Interviewer: The target is Trafficking protein particle complex subunit 2-like protein from the Culex pipiens complex: MCACVSIIGKDNSPLYIATANVDKEIELQYQVHASLDVIEEKCASSQKQNADGRELYLGLLNSTEIYKIYGYVTNTKVKFVIVIDSSNTSFRENEVRSMFRNLHSLYTDAVCNPFYIPGEPLTSKAFDSNVRNIITTN

The starting nanobody, numbered sequentially, is: QVQLQESGGGLVQAGGSLRLSCAASGSISRIDYMGWYRQAPGKEREFVAAIYYNGTPRYADSVKGRFTISRDNAKNTVYLQMNSLKPEDTAVYYCAVLAYTPRYDLYWGQGTQVTVSS

Structure prediction before any mutation:
Amino acid sequence: MCACVSIIGKDNSPLYIATANVDKEIELQYQVHASLDVIEEKCASSQKQNADGRELYLGLLNSTEIYKIYGYVTNTKVKFVIVIDSSNTSFRENEVRSMFRNLHSLYTDAVCNPFYIPGEPLTSKAFDSNVRNIITTN
Amino acid sequence: QVQLQESGGGLVQAGGSLRLSCAASGSISRIDYMGWYRQAPGKEREFVAAIYYNGTPRYADSVKGRFTISRDNAKNTVYLQMNSLKPEDTAVYYCAVLAYTPRYDLYWGQGTQVTVSS
């Protein structure tokens, strides 16, 4: 089960968070931010790469007893984080990759709105609804 | 060390108002997220409202339009203005803070009781 989807700005400011259980949101946001150092390490250790998506997906950033945390970084240095409940043994990495591709597409649509101010939180109801569908879809 | 001091709880009649505040003190370099959770007897703790550093608020559906969250970054303080209170708002309200000190950590207050009589 997907526990959380989060988008973090270039300056590490929180732009968006959606959780399956909003009562766990603050703990999940803590876990997301604790994983940003791993994102920076993976980005710094990468040699110069083409932009064709091979570097966007970072894979597993961290694993705890209850969460597996996956990362993805856009070419503009916006970070996407997806948190999966560790008890979900049927959740495969290909599904996580698909979730990131969908999230990137939704993010792109949201930031291409001429009224969106770059660097500000993402507050569109349509965006939020579509991201929550990612969380609830198997 | 970070300490959270909640205040402003109490007993109020339905339809009334209360304002909660939570001041964070200690060695704090930045607070990214401040919020309020509540727990009624026999219930699990539930989200009420949160506010980002830039002032962008979030609310639970059950409190939208009645509660307003705000923060004063200079004082590291978050406020929750609670209007049109209902008996189902009765709970212990907890302040929660995500902050750098210098590590990124989650802090909880001790809680303040809000009781709304019908």
């Amino acid at each position: 089960m997907c526990a959380c989807v989060s988008i973090i700005g270039k300056d590490n400011s929180p732009l968006y968070i959606a959780t399956a259980n909003v009562d766990k949101e603050i703990e999940l946001q803590y876990q997301v931010h604790a994983s940003l150092d791993v994102i920076e390490e993976k980005c710094a250790s990468s040699q110069k790469q083409n932009a064709d998506g091979r570097e966007l997906y970072l894979g597993l950033l961290n694993s705890t007893e209850i969460y597996k945390i996956y990362g993805y970084v856009t070419n503009t240095k916006v970070k996407f984080v997806i948190v999966i409940d560790s008890s979900n043994t049927s959740f495969r990495e290909n599904e996580v990759r698909s979730m990131f591709r969908n999230l990137h597409s939704l993010y792109t649509d949201a930031v291409c709105n001429p009224f969106y101010i770059p660097g500000e939180p993402l507050t569109s109801k349509a965006f939020d609804s579509n991201v929550r569908n990612i969380i609830t879809t198997n | 060390q970070v300490q959270l001091q909640e205040s402003g709880g109490g007993l109020v009649q339905a339809g009334g108002s209360l304002r909660l505040s939570c001041a964070a003190s200690g060695s704090i370099s930045r607070i990214d997220y401040m919020g309020w959770y509540r727990q009624a007897p026999g219930k699990e703790r539930e989200f009420v409202a949160a506010i980002y550093y830039n002032g962008t608020p979030r609310y639970a559906d059950s409190v939208k339009g009645r509660f307003t969250i705000s923060r004063d970054n200079a004082k590291n303080t978050v406020y929750l203005q609670m209007n049109s209170l209902k008996p189902e708002d009765t709970a212990v309200y907890y302040c929660a803070v995500l902050a750098y000190t210098p590590r990124y950590d989650l802090y909880w207050g001790q809680g303040t009781q809000v009781t709304v009589s019908s």

Designer: All structures and binding outcomes here are computed predictions rather than measurements.

Interviewer: Is binding enhanced by changing the binder's tyrosine 53 to phenylalanine?

Designer: Yes, predicted binding is enhanced, and this becomes the incumbent, the design that further edits build on. Neither ring at this CDR2 position steadily touches the target, so the benefit may be indirect. Neighbouring Tyr52 trades target Pro121 for Ile17 and takes over from binder Tyr33 in hydrogen bonding to target Glu25.

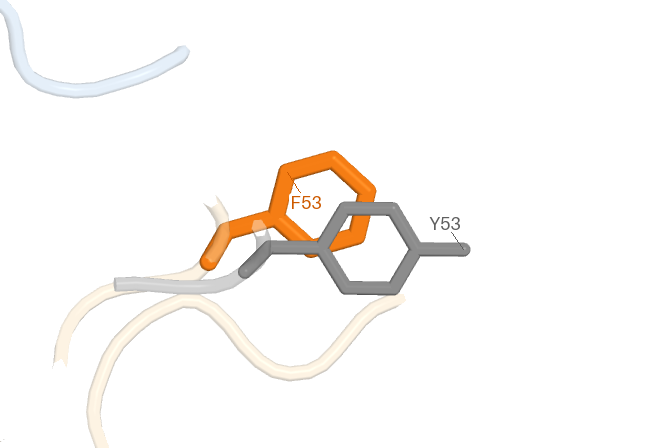
Tyrosine 53 to phenylalanine, old side chain gray and new orange, with no target residue near enough to appear in blue. Only one of the repeated predictions is pictured each time, with dashes for its possible hydrogen bonds; a bond that most other predictions lack is treated as absent in the text.

Interviewer: Is the variant with tyrosine 33 to aspartate and tyrosine 52 to glycine stronger or weaker than the incumbent?

Designer: Far weaker, by prediction, with no reliable placement. Tyr33 in CDR1 rests against target Ile26, while Tyr52 covers target Pro14 and Ile17 and bonds to Glu25. Removing both rings probably strips away too much packing surface.

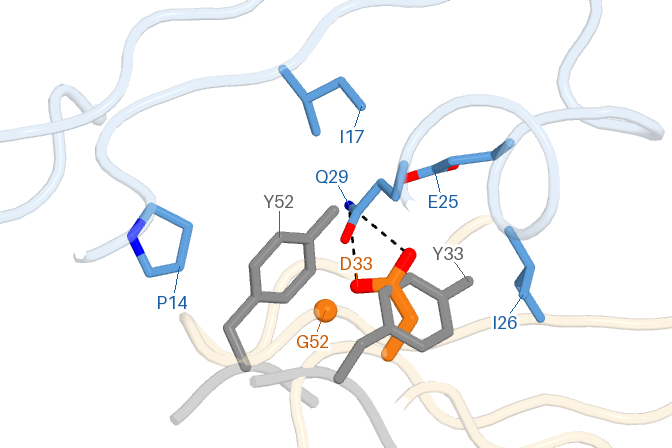
Tyrosine 33 to aspartate and tyrosine 52 to glycine, with target Pro14, Ile17, Glu25 and Ile26.

Interviewer: Does binding rise after arginine 58 to phenylalanine and aspartate 105 to isoleucine?

Designer: No, predicted binding falls sharply, and the pose becomes uncertain. The edits remove a CDR2 salt bridge to target Glu25 and put a branched hydrophobe where CDR3 grazes target Tyr30. This variant alone cannot apportion the blame.

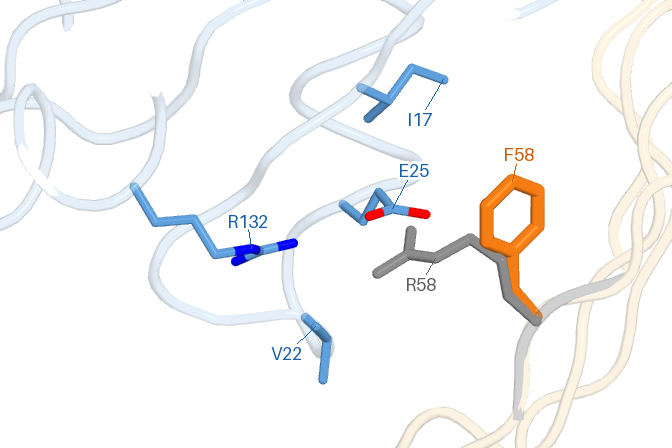
Arginine 58 to phenylalanine, overlaid on the earlier pose, with target Ile17, Val22, Glu25 and Arg132.

Interviewer: Does tyrosine 33 to glutamate with threonine 56 to leucine gain or lose affinity?

Designer: It loses a great deal of predicted affinity and has no dependable pose. Binder Thr56 only brushes target Pro121. Replacing the ring on target Ile26 with an acid near target Glu25 is a plausible cause, though it isn't isolated.

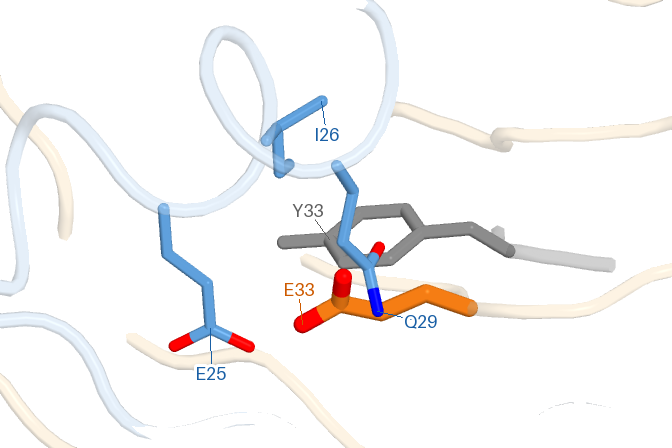
Tyrosine 33 to glutamate, with target Glu25, Ile26 and Gln29.

Interviewer: Is the effect of asparagine 54 to leucine with arginine 58 to phenylalanine positive, negative or null?

Designer: About null in the prediction, so the incumbent stays. Position 54 lets go of target Pro121, and Phe58 replaces the salt bridge with packing against target Val22 and Glu25. The binder shifts: its framework Tyr37 leaves target Asp23 and Ile26, while its Tyr33 and Ala50 gain contacts. The gains and losses seem to cancel.

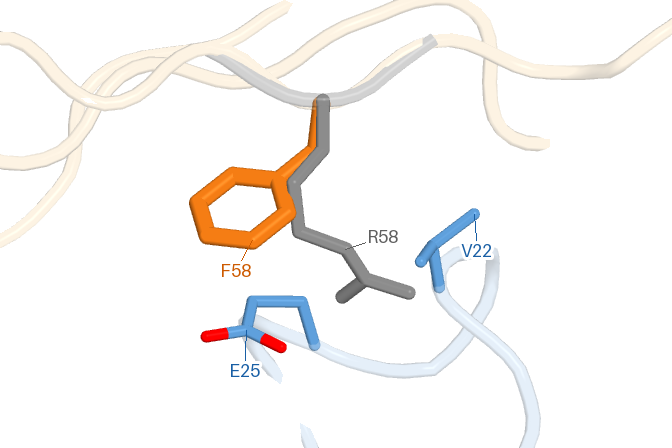
Arginine 58 to phenylalanine, the old binder overlaid on the new pose, with target Val22 and Glu25.

Interviewer: Is threonine 56 to arginine with leucine 98 to tyrosine likely to hurt the interaction?

Designer: Yes, it is predicted to hurt badly, leaving no trustworthy pose. Leu98 in CDR3 nestles against Gln29, Tyr30 and His33 on the target's helix, where tyrosine may be too large. The long, charged Arg56 could also contribute.

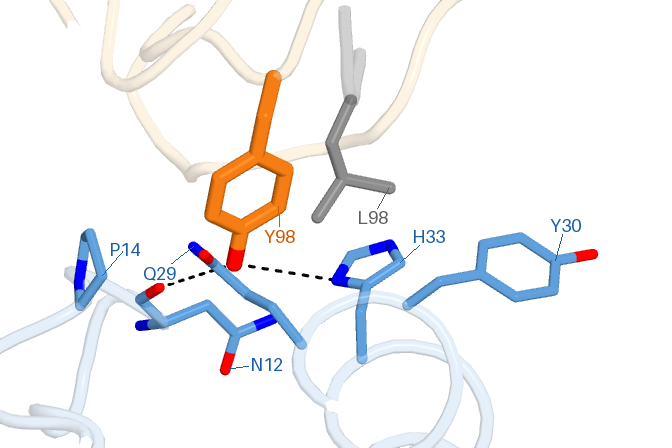
Leucine 98 to tyrosine, with target Gln29, Tyr30 and His33.

Interviewer: Is binding enhanced by aspartate 32 to glutamate with aspartate 105 to glycine?

Designer: Yes, modelled binding is enhanced, and both edits join the incumbent. Asp32 lies against target Pro14, whereas the longer Glu32 meets target His33. Position 105 still only skims target Tyr30. Binder Tyr52 adds contact with target Gln29, and binder Arg58 hydrogen bonds to the backbone of target Ile17. Either edit could be responsible.

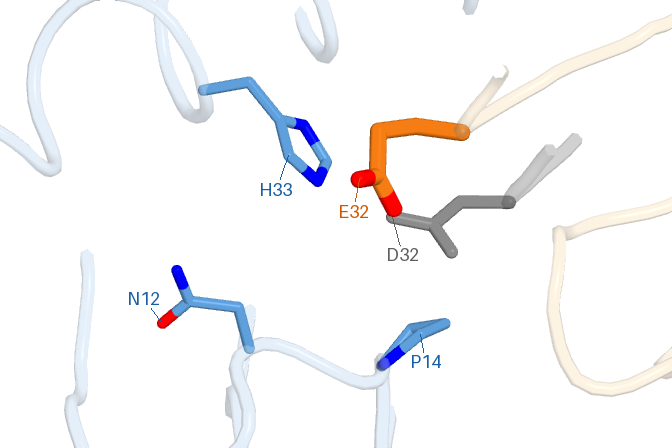
Aspartate 32 to glutamate, with target Asn12, Pro14 and His33.

Interviewer: Does tyrosine 104 to tryptophan make a stronger or weaker binder?

Designer: Weaker, as computed. Tyr104 in CDR3 spans target Tyr30 and His33, but tryptophan keeps only His33, suggesting that the larger ring fits the helix less well. The binder's CDR2 also loses contacts with target Pro14 and Gln29.

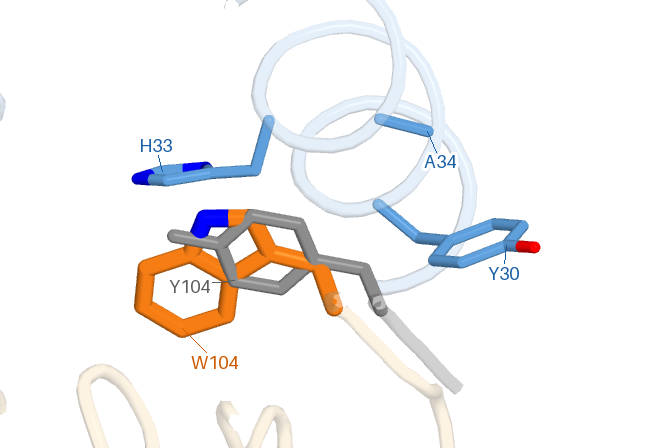
Tyrosine 104 to tryptophan, with target Tyr30, His33 and Ala34.

Interviewer: Does binding rise after arginine 58 to methionine?

Designer: No, it is predicted to fall. Methionine still lies against target Glu25 but loses the salt bridge and the hydrogen bond to target Ile17. Those apparently outweigh any repulsion between arginine and the target's nearby Arg132.

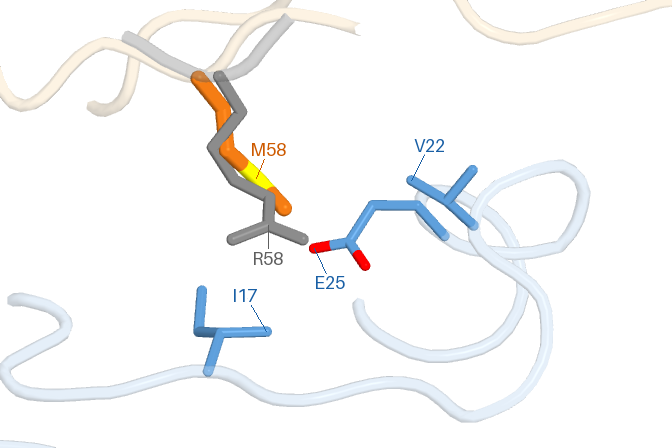
Arginine 58 to methionine, with target Ile17, Val22 and Glu25.

Interviewer: Tell me whether arginine 30 to tryptophan gains or loses affinity.

Designer: It loses predicted affinity heavily. Arg30 in CDR1 lightly touches the target loop at Asp11, Asn12 and Ser13, and tryptophan finds no lasting contact. Binder Asn54 and Arg58 lose their bonds to the target backbone, although binder Arg103 gains a salt bridge to target Asp37. The faint local contacts don't explain so large a drop.

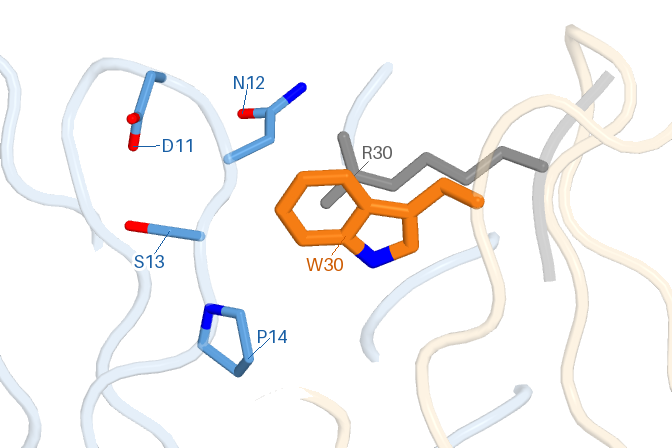
Arginine 30 to tryptophan, with target Asp11, Asn12, Ser13 and Pro14.

Interviewer: Is the effect of tyrosine 33 to asparagine with threonine 56 to alanine positive, negative or null?

Designer: Strongly negative in the prediction, with no credible pose. Asparagine is neutral, so charge alone cannot explain the results at position 33. Lost ring packing on target Ile26 fits all three variants, although each carries a second edit.

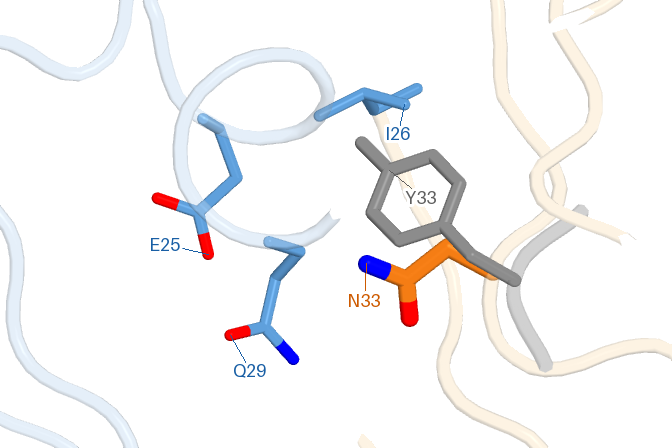
Tyrosine 33 to asparagine, with target Glu25, Ile26 and Gln29.

Interviewer: Is leucine 106 to isoleucine likely to hurt?

Designer: No, it is expected to help, and it joins the incumbent. Both side chains sit in CDR3 against target Ile26, Glu27 and Tyr30. Branching nearer the backbone may fit better, but the unchanged contacts don't reveal the reason.

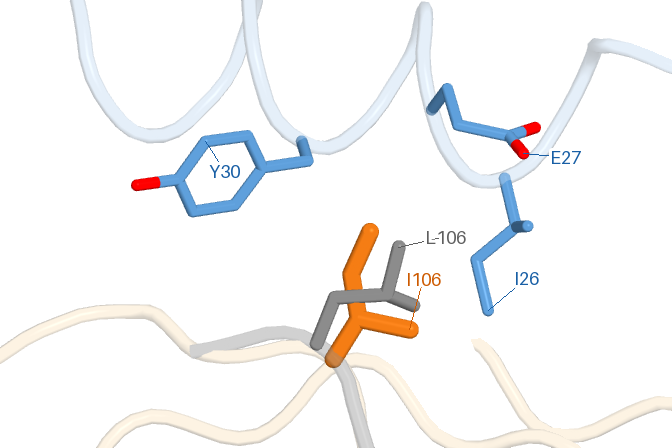
Leucine 106 to isoleucine, with target Ile26, Glu27 and Tyr30.

Interviewer: Is binding enhanced by tyrosine 52 to leucine with leucine 98 to proline?

Designer: No, predicted binding is greatly diminished, and the binder cannot be placed with confidence. Leu52 lacks the hydroxyl that bonds to target Glu25, and proline may distort CDR3 where it meets target Gln29, Tyr30 and His33.

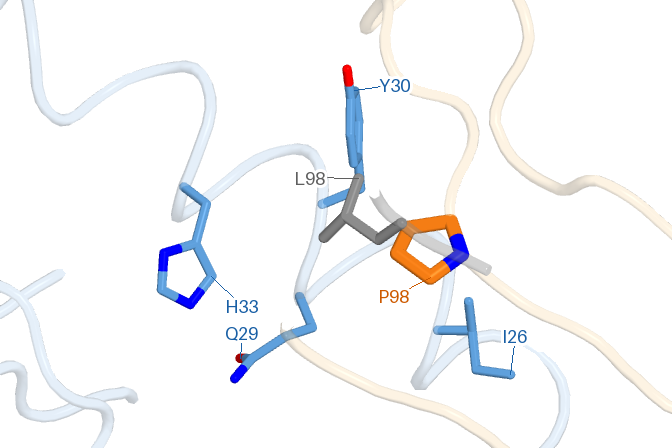
Leucine 98 to proline, with target Ile26, Gln29, Tyr30 and His33.

Interviewer: Is glutamate 32 to lysine with tyrosine 52 to phenylalanine stronger or weaker than the incumbent?

Designer: Weaker, as modelled. Lys32 scarcely reaches target His33. Phe52 keeps the ring's packing but loses the hydrogen bond to target Glu25, which binder Tyr33 picks up. Binder Asn54 also loses its bond to target Pro14. The charge reversal and the missing hydroxyl could each matter.

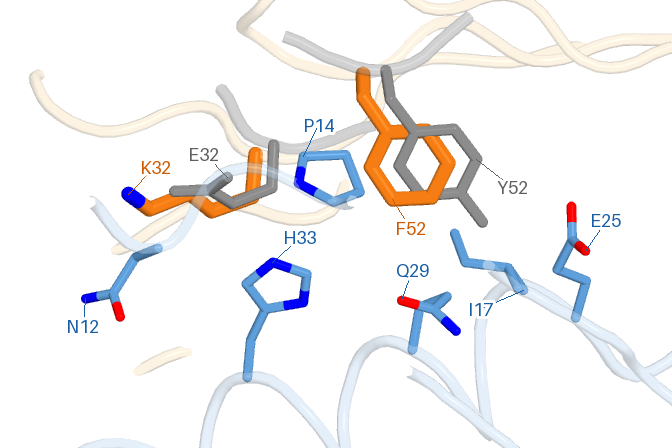
Tyrosine 52 to phenylalanine and glutamate 32 to lysine, with target Pro14, Ile17, Glu25 and His33.

Interviewer: Does binding rise after asparagine 54 to isoleucine and isoleucine 106 to leucine?

Designer: No, computed binding falls. Isoleucine's side chain cannot replace Asn54's hydrogen bond to the backbone of target Pro14, and it merely grazes target Ser13 and Pro121. Leu106 keeps the same partners but undoes an earlier gain, so position 54 cannot be singled out.

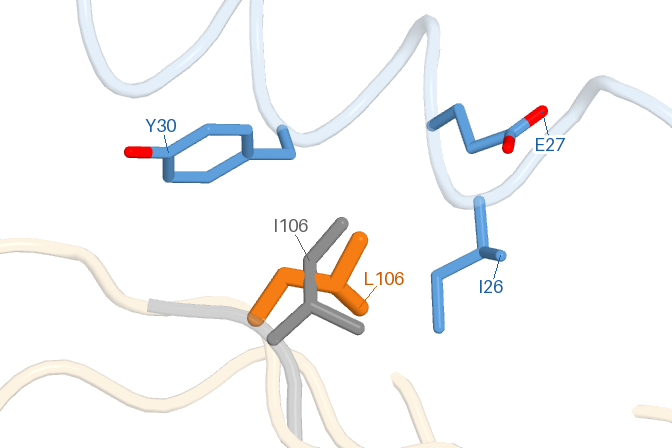
Isoleucine 106 to leucine, with target Ile26, Glu27 and Tyr30.

Interviewer: Does glutamate 32 to aspartate gain or lose affinity?

Designer: Neither; predicted affinity is about unchanged, and the incumbent keeps Glu32. Aspartate also reaches target His33, and binder Asn54 adds a hydrogen bond to target Ser13. This reversal suggests that Gly105 supplies the earlier paired gain, perhaps through flexibility or the removal of a charge.

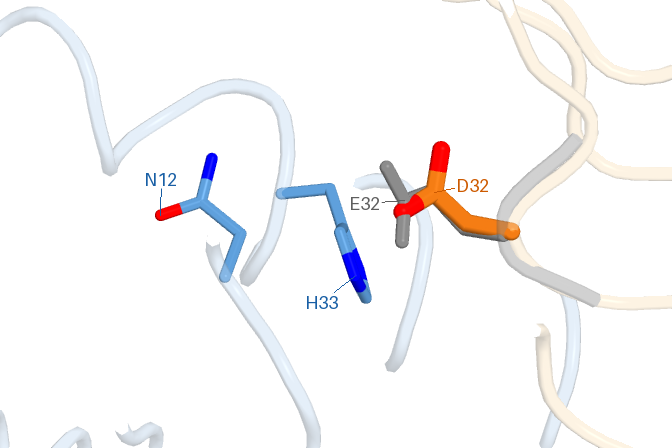
Glutamate 32 to aspartate, with target Asn12 and His33.

Interviewer: Which design is best overall?

Designer: The one combining tyrosine 53 to phenylalanine, aspartate 32 to glutamate, aspartate 105 to glycine and leucine 106 to isoleucine. Its interface is confidently modelled, and it is predicted to bind far better than the starting nanobody.

Its sequence is: QVQLQESGGGLVQAGGSLRLSCAASGSISRIEYMGWYRQAPGKEREFVAAIYFNGTPRYADSVKGRFTISRDNAKNTVYLQMNSLKPEDTAVYYCAVLAYTPRYGIYWGQGTQVTVSS

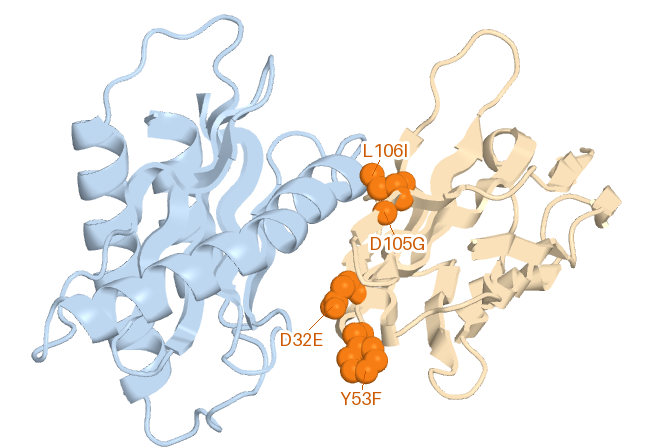
The final complex, target pale blue and binder pale orange, with side chains that differ from the start as orange spheres.

Interviewer: What does this target want from a binder?

Designer: The predictions favor close-fitting hydrophobic cover along the target helix. Binder Tyr33, framework Tyr37 and Trp108, and Ile106 gather around target Ile26, while binder Leu98 and Tyr104 cover target Tyr30 and His33. Framework Phe47 meets target Val22 and Asp23.

They also favor polar anchors: binder Tyr52 and Arg58 on target Glu25, and binder Arg30, Asn54 and Arg58 bonding to the target backbone at Asp11, Pro14 and Ile17, respectively. On the binder's periphery, either acid suits position 32, phenylalanine suits 53, and glycine appears to suit 105.

They disfavor tryptophan at binder position 30 or 104, and methionine at 58. Replacing binder Tyr33, Tyr52 or Leu98 also looks risky, though that evidence comes only from paired edits.